# Mutating an antibody Fv against a HicB-like antitoxin

The target is a bacterial HicB-like antitoxin domain-containing protein, and the binder is an antibody Fv. All structures are modelled, and every outcome is a prediction drawn from them, not a measurement.

Target: MSLQDYTTVIRPDDNGTYVAYIPAITGCHAWGQTPDEARAELINVFAMIQEEYAEKGLPMPHDVELVIANAS

Starting design: VH: EVQLVESGGGLVQPGGSLRLSCAASGFTFSIYAMHWVRQAPGKGLEWVAEFDGEDGNTYYADSVKGRFTISADTSKNTAYLQMNSLRAEDTAVYYCARTSLRSSPYYPNRSMGYWGQGTLVTVSS VL: DIQMTQSPSSLSASVGDRVTITCRASQSVRRLLAWYQQKPGKAPKLLIYSADTLQSGVPSRFSGSRSGTDFTLTISSLQPEDFATYYCQQGYSDTVTFGQGTKVEIK

Numbering runs sequentially along each chain. In the starting design, heavy CDR-H3 sets Leu101 against target Glu41 and Arg102 against Trp31, while Tyr107 meets Val45, Met48 and Ile49 and hydrogen-bonds to Glu52. Light Arg31 and Leu32 rest on target Met48. Light Arg30 and framework Arg66 form salt bridges with Glu55 and Glu51, respectively. Each design is made from, and compared with, the best so far, called the template.

## Around target Trp31 and the helical face

Predicted affinity after heavy R102T + light L32D stands below the template's. The model cannot place this design reliably. Shortening the residue beside target Trp31 or putting a charge against Met48 could each be responsible.

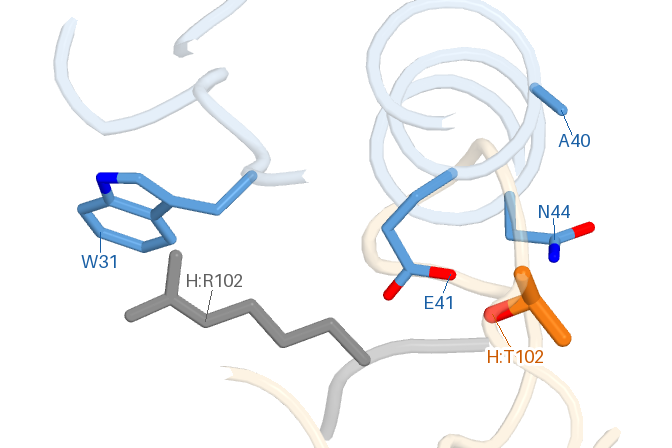
Heavy R102T on the earlier pose near target Trp31 and Glu41, with the old side chain gray, the new orange and target residues blue. Each close-up shows one of several predicted models, with close polar atoms joined by dashes; some don't hold up in repeat predictions, and the text doesn't count them.

Modelled binding after light S50R remains comparable. Ser50 only grazes target Asn44, whereas arginine reaches Glu41, Asn44 and Met48 and forms a salt bridge with Glu41. The added contacts bring no evident gain, and the template stays.

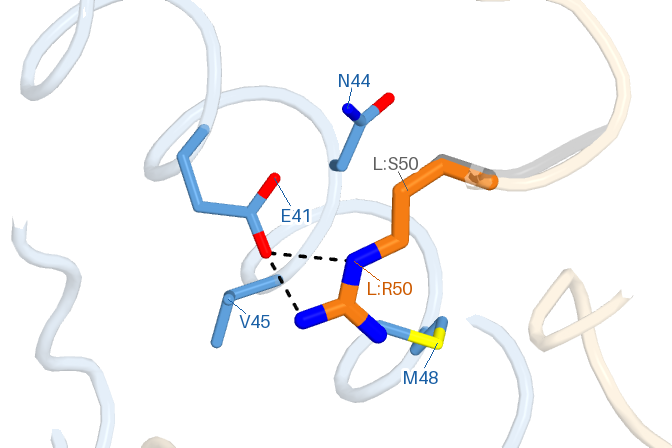
Light S50R near target Glu41, Asn44 and Met48.

Honestly, heavy R102Y looks like a wash in the prediction. Tyrosine lies against target Trp31 as arginine does, suggesting that either large, flat-ended side chain can cover the indole. Arg102 stays.

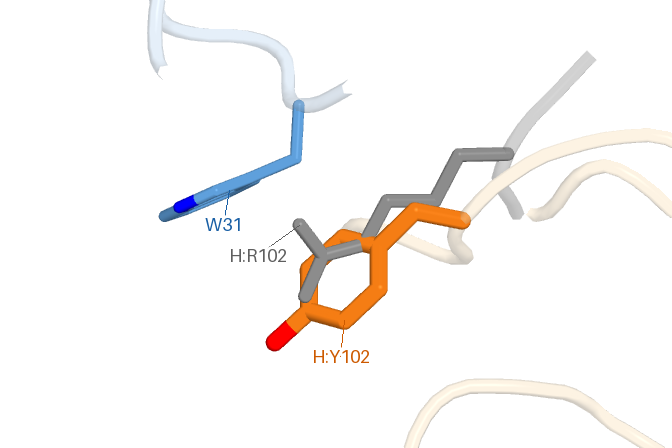
Heavy R102Y beside target Trp31.

If heavy Y32R + R102L is introduced, the predicted verdict is impairment. In the template, Tyr32 brushes target Gln33 and Arg102 covers Trp31. The mutant has no dependable placement, and neither mutation can be singled out.

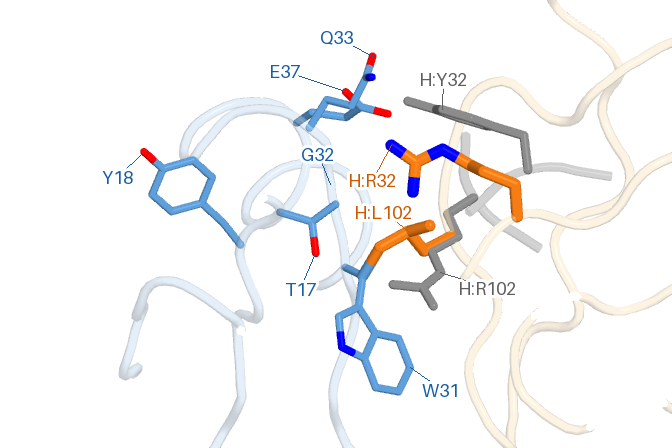
Heavy Y32R + R102L near target Trp31 and Gln33.

## Heavy CDR-H1 and CDR-H2, and light CDR-L1

Predicted affinity after heavy I31G is about level with the template's. Ile31 only skims target Asn15, and glycine makes no lasting contact, so little seems to be lost. The template is unchanged.

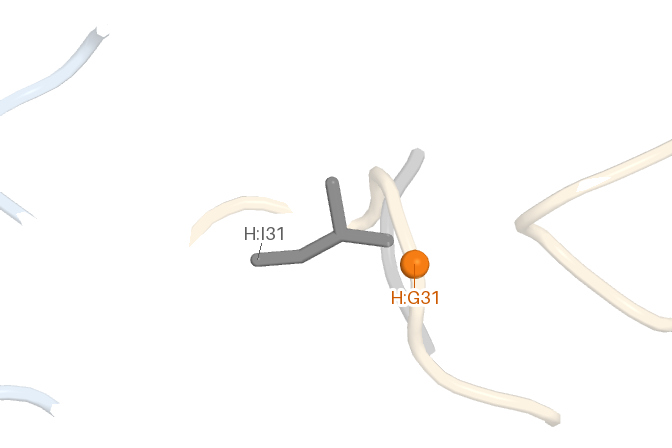
Heavy I31G, with no target residue close enough to draw.

Computed binding after heavy E54D remains comparable. Neither acid engages the target steadily, which probably makes its length unimportant. Glu54 stays.

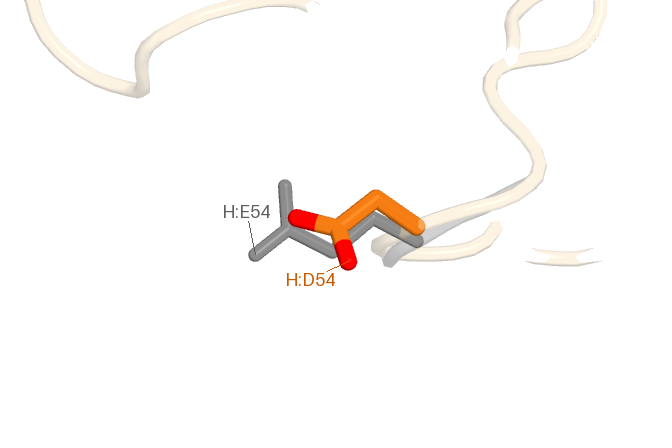
Heavy E54D, with no target residue close enough to draw.

Light L32H looks like a step backward in the model. Leu32 sits against target Met48, and with histidine the complex becomes uncertain. Here the mutation stands alone, suggesting that a polar ring is a poor substitute for leucine beside the greasy methionine.

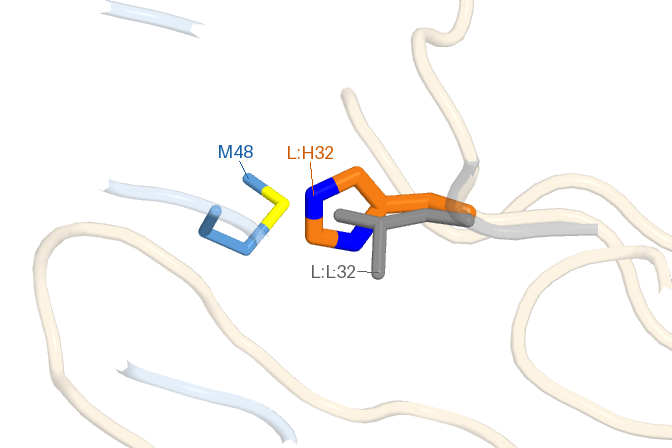
Light L32H on the earlier pose beside target Met48.

With heavy G26L + E54L, the predicted verdict is essentially no change. Neither position holds the target before or after, so the leucines have no apparent partner. Neither is kept.

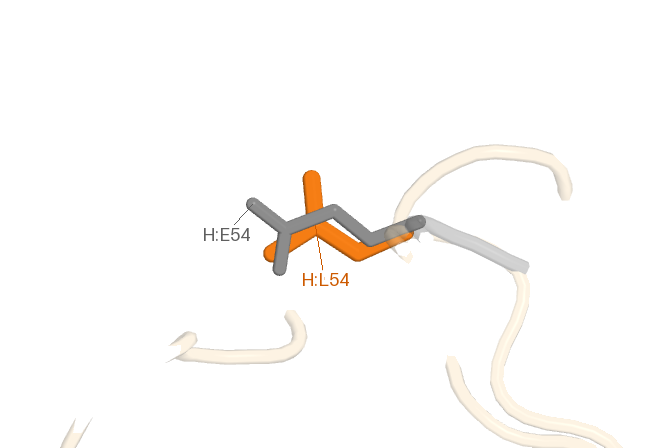
Heavy E54L, with no target residue close enough to draw.

Predicted affinity after heavy F27I + light R30Q stands roughly level with the template's. Heavy position 27 stays out of contact. Light Gln30 gives up the Glu55 salt bridge but keeps touching Glu51 and hydrogen-bonds to the Met48 backbone, while heavy Pro105 gains target Gly27. These gains may offset the loss, and the template stays.

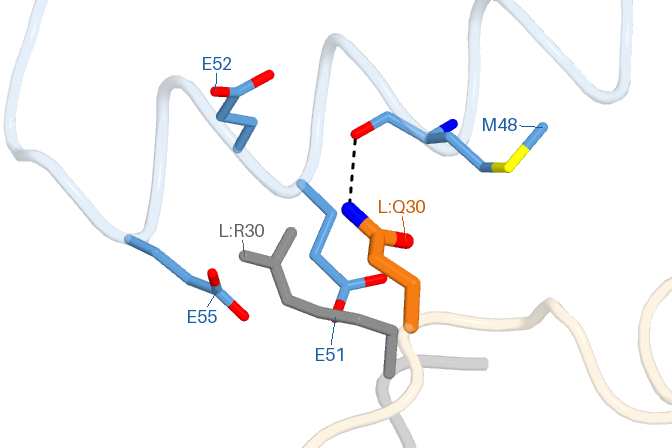
Light R30Q near target Met48, Glu51 and Glu55.

Modelled binding after heavy S30T + light R30T deteriorates, and the binder's position becomes unclear. Heavy Ser30 has no steady contact to lose, so suspicion falls on light Thr30, uncharged and probably too short to reach Glu55. The pairing leaves this unproven.

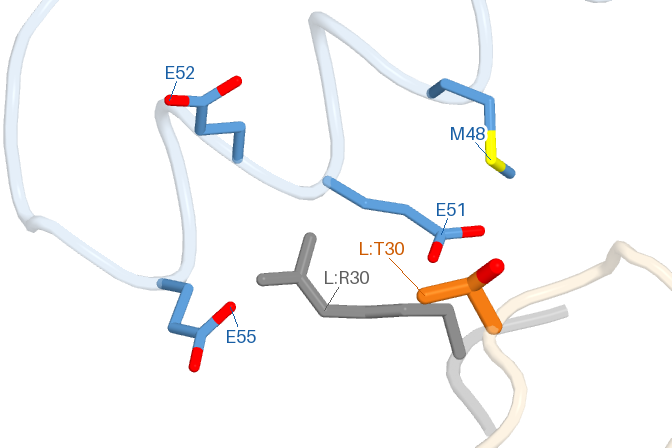
Light R30T near target Glu51, Glu52 and Glu55.

Heavy T28S + light R30K looks like an improvement in the prediction. Heavy position 28 remains out of contact. Light Lys30 keeps arginine's Glu51 contact and Glu55 salt bridge, and adds Met48 and a bridge to Glu52. Heavy Tyr106 also gains target Ile49, and Tyr107 gains Asn44. A flexible amine plausibly suits this acidic cluster, though lysine is not tested alone. Both mutations enter the template.

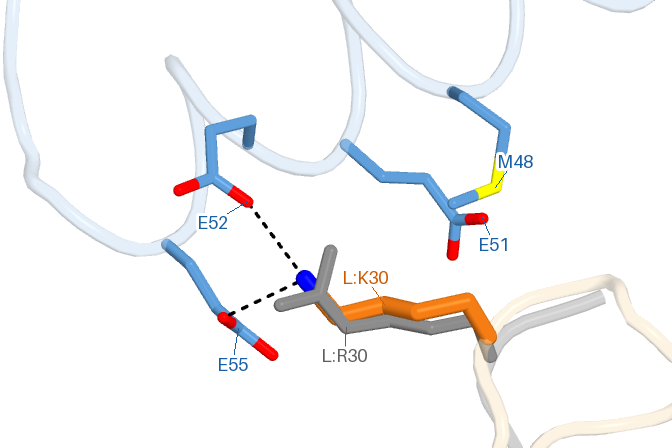
Light R30K near target Met48, Glu51, Glu52 and Glu55.

## Heavy CDR-H3 and the neighbouring light loops

If heavy R102Y + light L32F is introduced, the predicted verdict is severe impairment, with no trustworthy pose. R102Y alone is neutral on the starting design, hinting that phenylalanine fits badly against target Met48. However, Arg102 in this template also forms a salt bridge with Asp13, which tyrosine cannot, so either mutation may contribute.

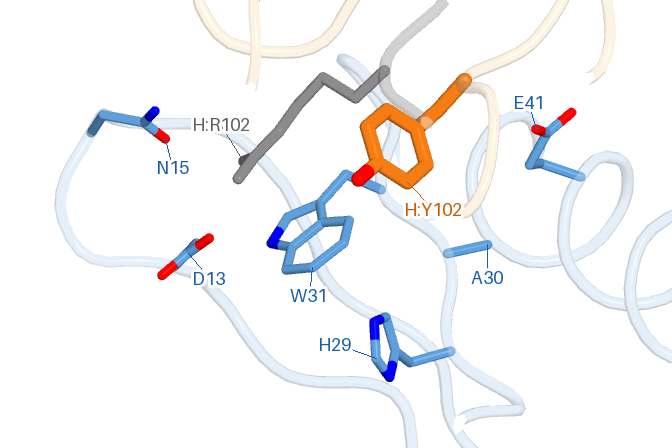
Heavy R102Y near target Asp13, His29 and Trp31.

Predicted affinity after light R31L stands above the template's. Both side chains touch target Ala47 and Met48, but leucine probably matches this nonpolar patch better than a charged residue does. Light Ser50 also gains a hydrogen bond to Asn44. Leu31 is carried forward.

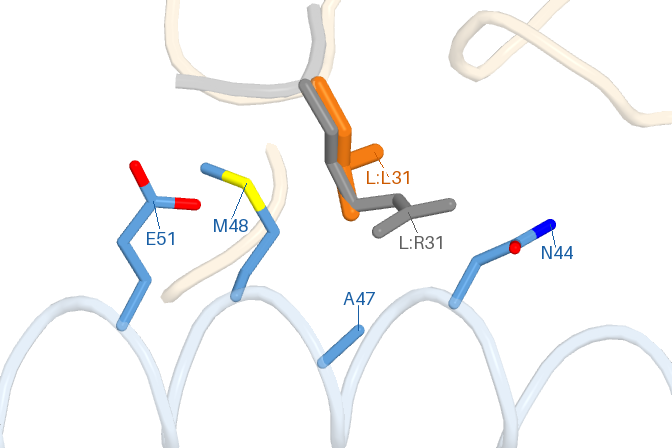
Light R31L beside target Ala47 and Met48.

Computed binding after heavy S104D + Y106D deteriorates sharply, leaving no credible placement. In the template, Ser104 lies lightly against target Gly27, His29, Trp31 and Val45, and Tyr106 covers Gly27, Ile49 and Glu52. Losing the ring and bringing acids toward an already acidic surface could both hurt.

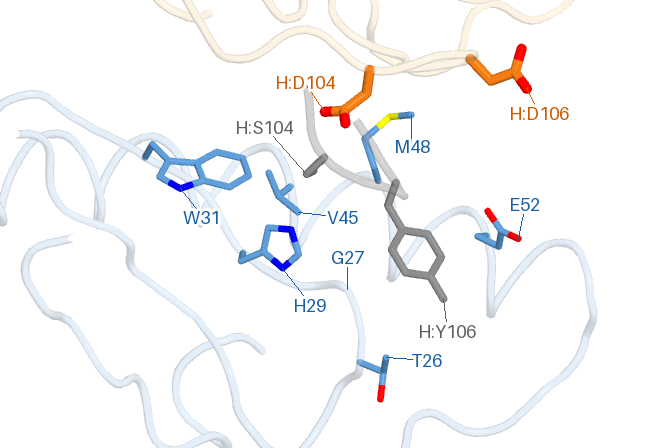
Heavy S104D + Y106D on the earlier pose near target Gly27, His29, Trp31 and Glu52.

Honestly, heavy L101G looks like an improvement in the model. Glycine gives up leucine's contact with target Glu41, and light Ser50 loses its hydrogen bond to Asn44, but heavy Arg102 regains the Asp13 salt bridge. A more flexible loop may let the arginine settle. Gly101 joins the template.

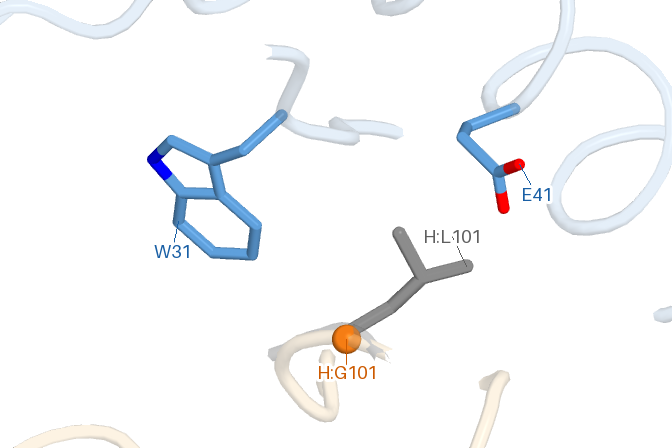
Heavy L101G near target Trp31 and Glu41.

With light Y49D + S50K, the predicted verdict is severe impairment. Framework Tyr49 touches and hydrogen-bonds to target Glu41, and aspartate does neither. Lys50 keeps Asn44 and bridges to Glu41, and heavy Tyr32, Pro105 and Tyr107 find new contacts, but Tyr106 loses Ile49 and Glu52, and Tyr107 loses Asn44. Since arginine is tolerated at light position 50 earlier, Y49D is the likelier cause, though it is not isolated.

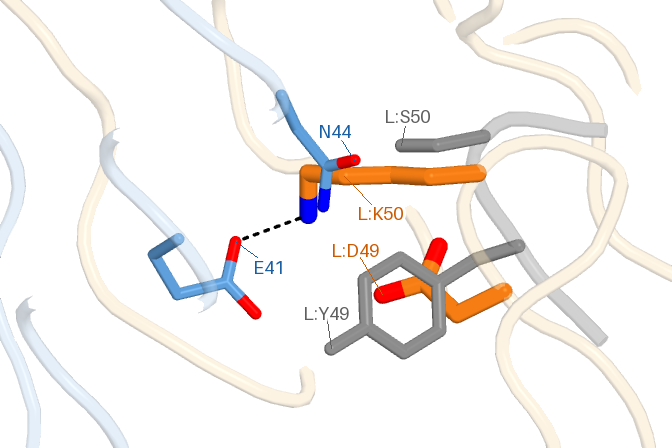
Light Y49D + S50K near target Glu41 and Asn44.

Predicted affinity after light K30I falls far below the template's. Isoleucine still touches target Met48 and Glu51, but the Glu55 salt bridge disappears, as does heavy Tyr107's contact with Asn44. Alongside the glutamine and threonine results, this suggests that the position needs a long side chain with a polar tip.

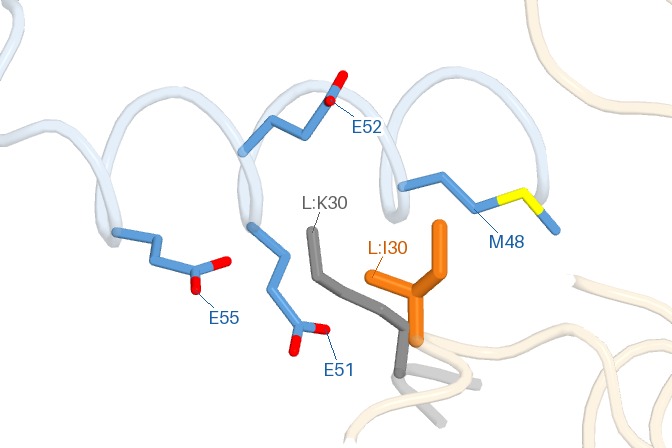
Light K30I near target Met48, Glu51 and Glu55.

Modelled binding after heavy Y107N deteriorates greatly. Tyrosine lies against target Asn44 and Val45, while asparagine touches Val45 and Met48. A small amide probably cannot replace the ring's broad surface against the helix. Tyr107 stays.

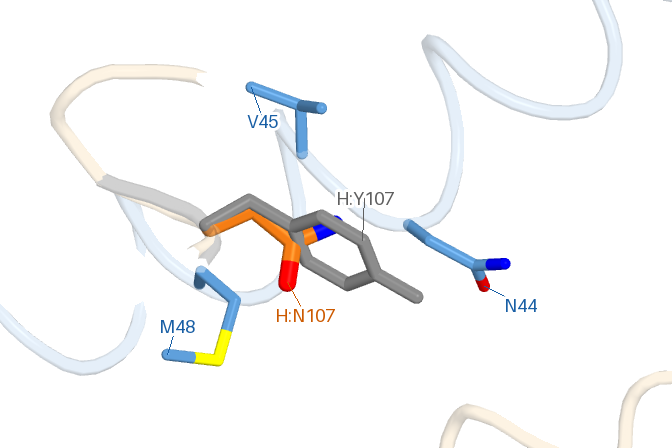
Heavy Y107N near target Asn44, Val45 and Met48.

## The resulting interface

The best design carries heavy T28S + L101G and light R30K + R31L. It is predicted to bind far better than the starting design, with a confidently modelled interface.

Final design: VH: EVQLVESGGGLVQPGGSLRLSCAASGFSFSIYAMHWVRQAPGKGLEWVAEFDGEDGNTYYADSVKGRFTISADTSKNTAYLQMNSLRAEDTAVYYCARTSGRSSPYYPNRSMGYWGQGTLVTVSS VL: DIQMTQSPSSLSASVGDRVTITCRASQSVKLLLAWYQQKPGKAPKLLIYSADTLQSGVPSRFSGSRSGTDFTLTISSLQPEDFATYYCQQGYSDTVTFGQGTKVEIK

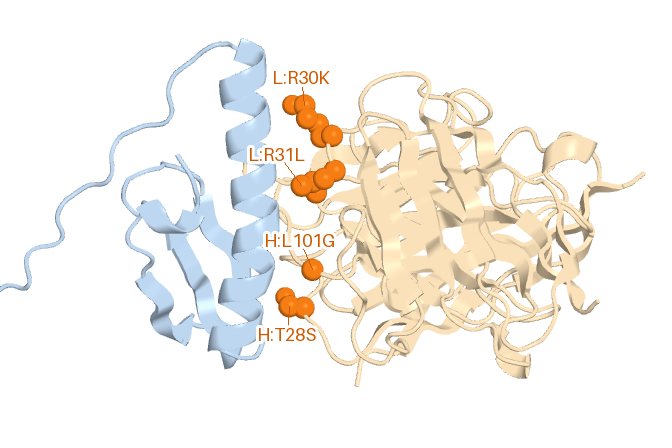
The final complex, with the target pale blue, the binder pale orange and side chains that differ from the start as orange spheres.

The predictions favor nonpolar side chains against the target's helical face and positive charges at its acidic edge. Light Leu31 and Leu32 cover Met48, with Leu31 also meeting Ala47. Light Lys30 pairs with Glu55 and Arg66 with Glu51. Light Tyr49 hydrogen-bonds to Glu41, and Thr53 to Asn44.

In the heavy chain, they favor keeping the aromatic pair, Tyr106 over target Gly27, Ile49 and Glu52 and Tyr107 over Asn44 and Val45. Glycine is preferred to leucine at 101, beside an Arg102 that covers Trp31 and pairs with Asp13. Ser104 hydrogen-bonds to the His29 backbone, and Pro105 rests against Gly27 and His29. The heavy CDR-H1 and CDR-H2 positions tried alone matter little.

The predictions argue against branched residues such as isoleucine at light 30, histidine at light 32 and a small amide at heavy 107. Paired mutations also caution, less firmly, against aspartate at light 32 or 49 and heavy 104 or 106, and against phenylalanine at light 32.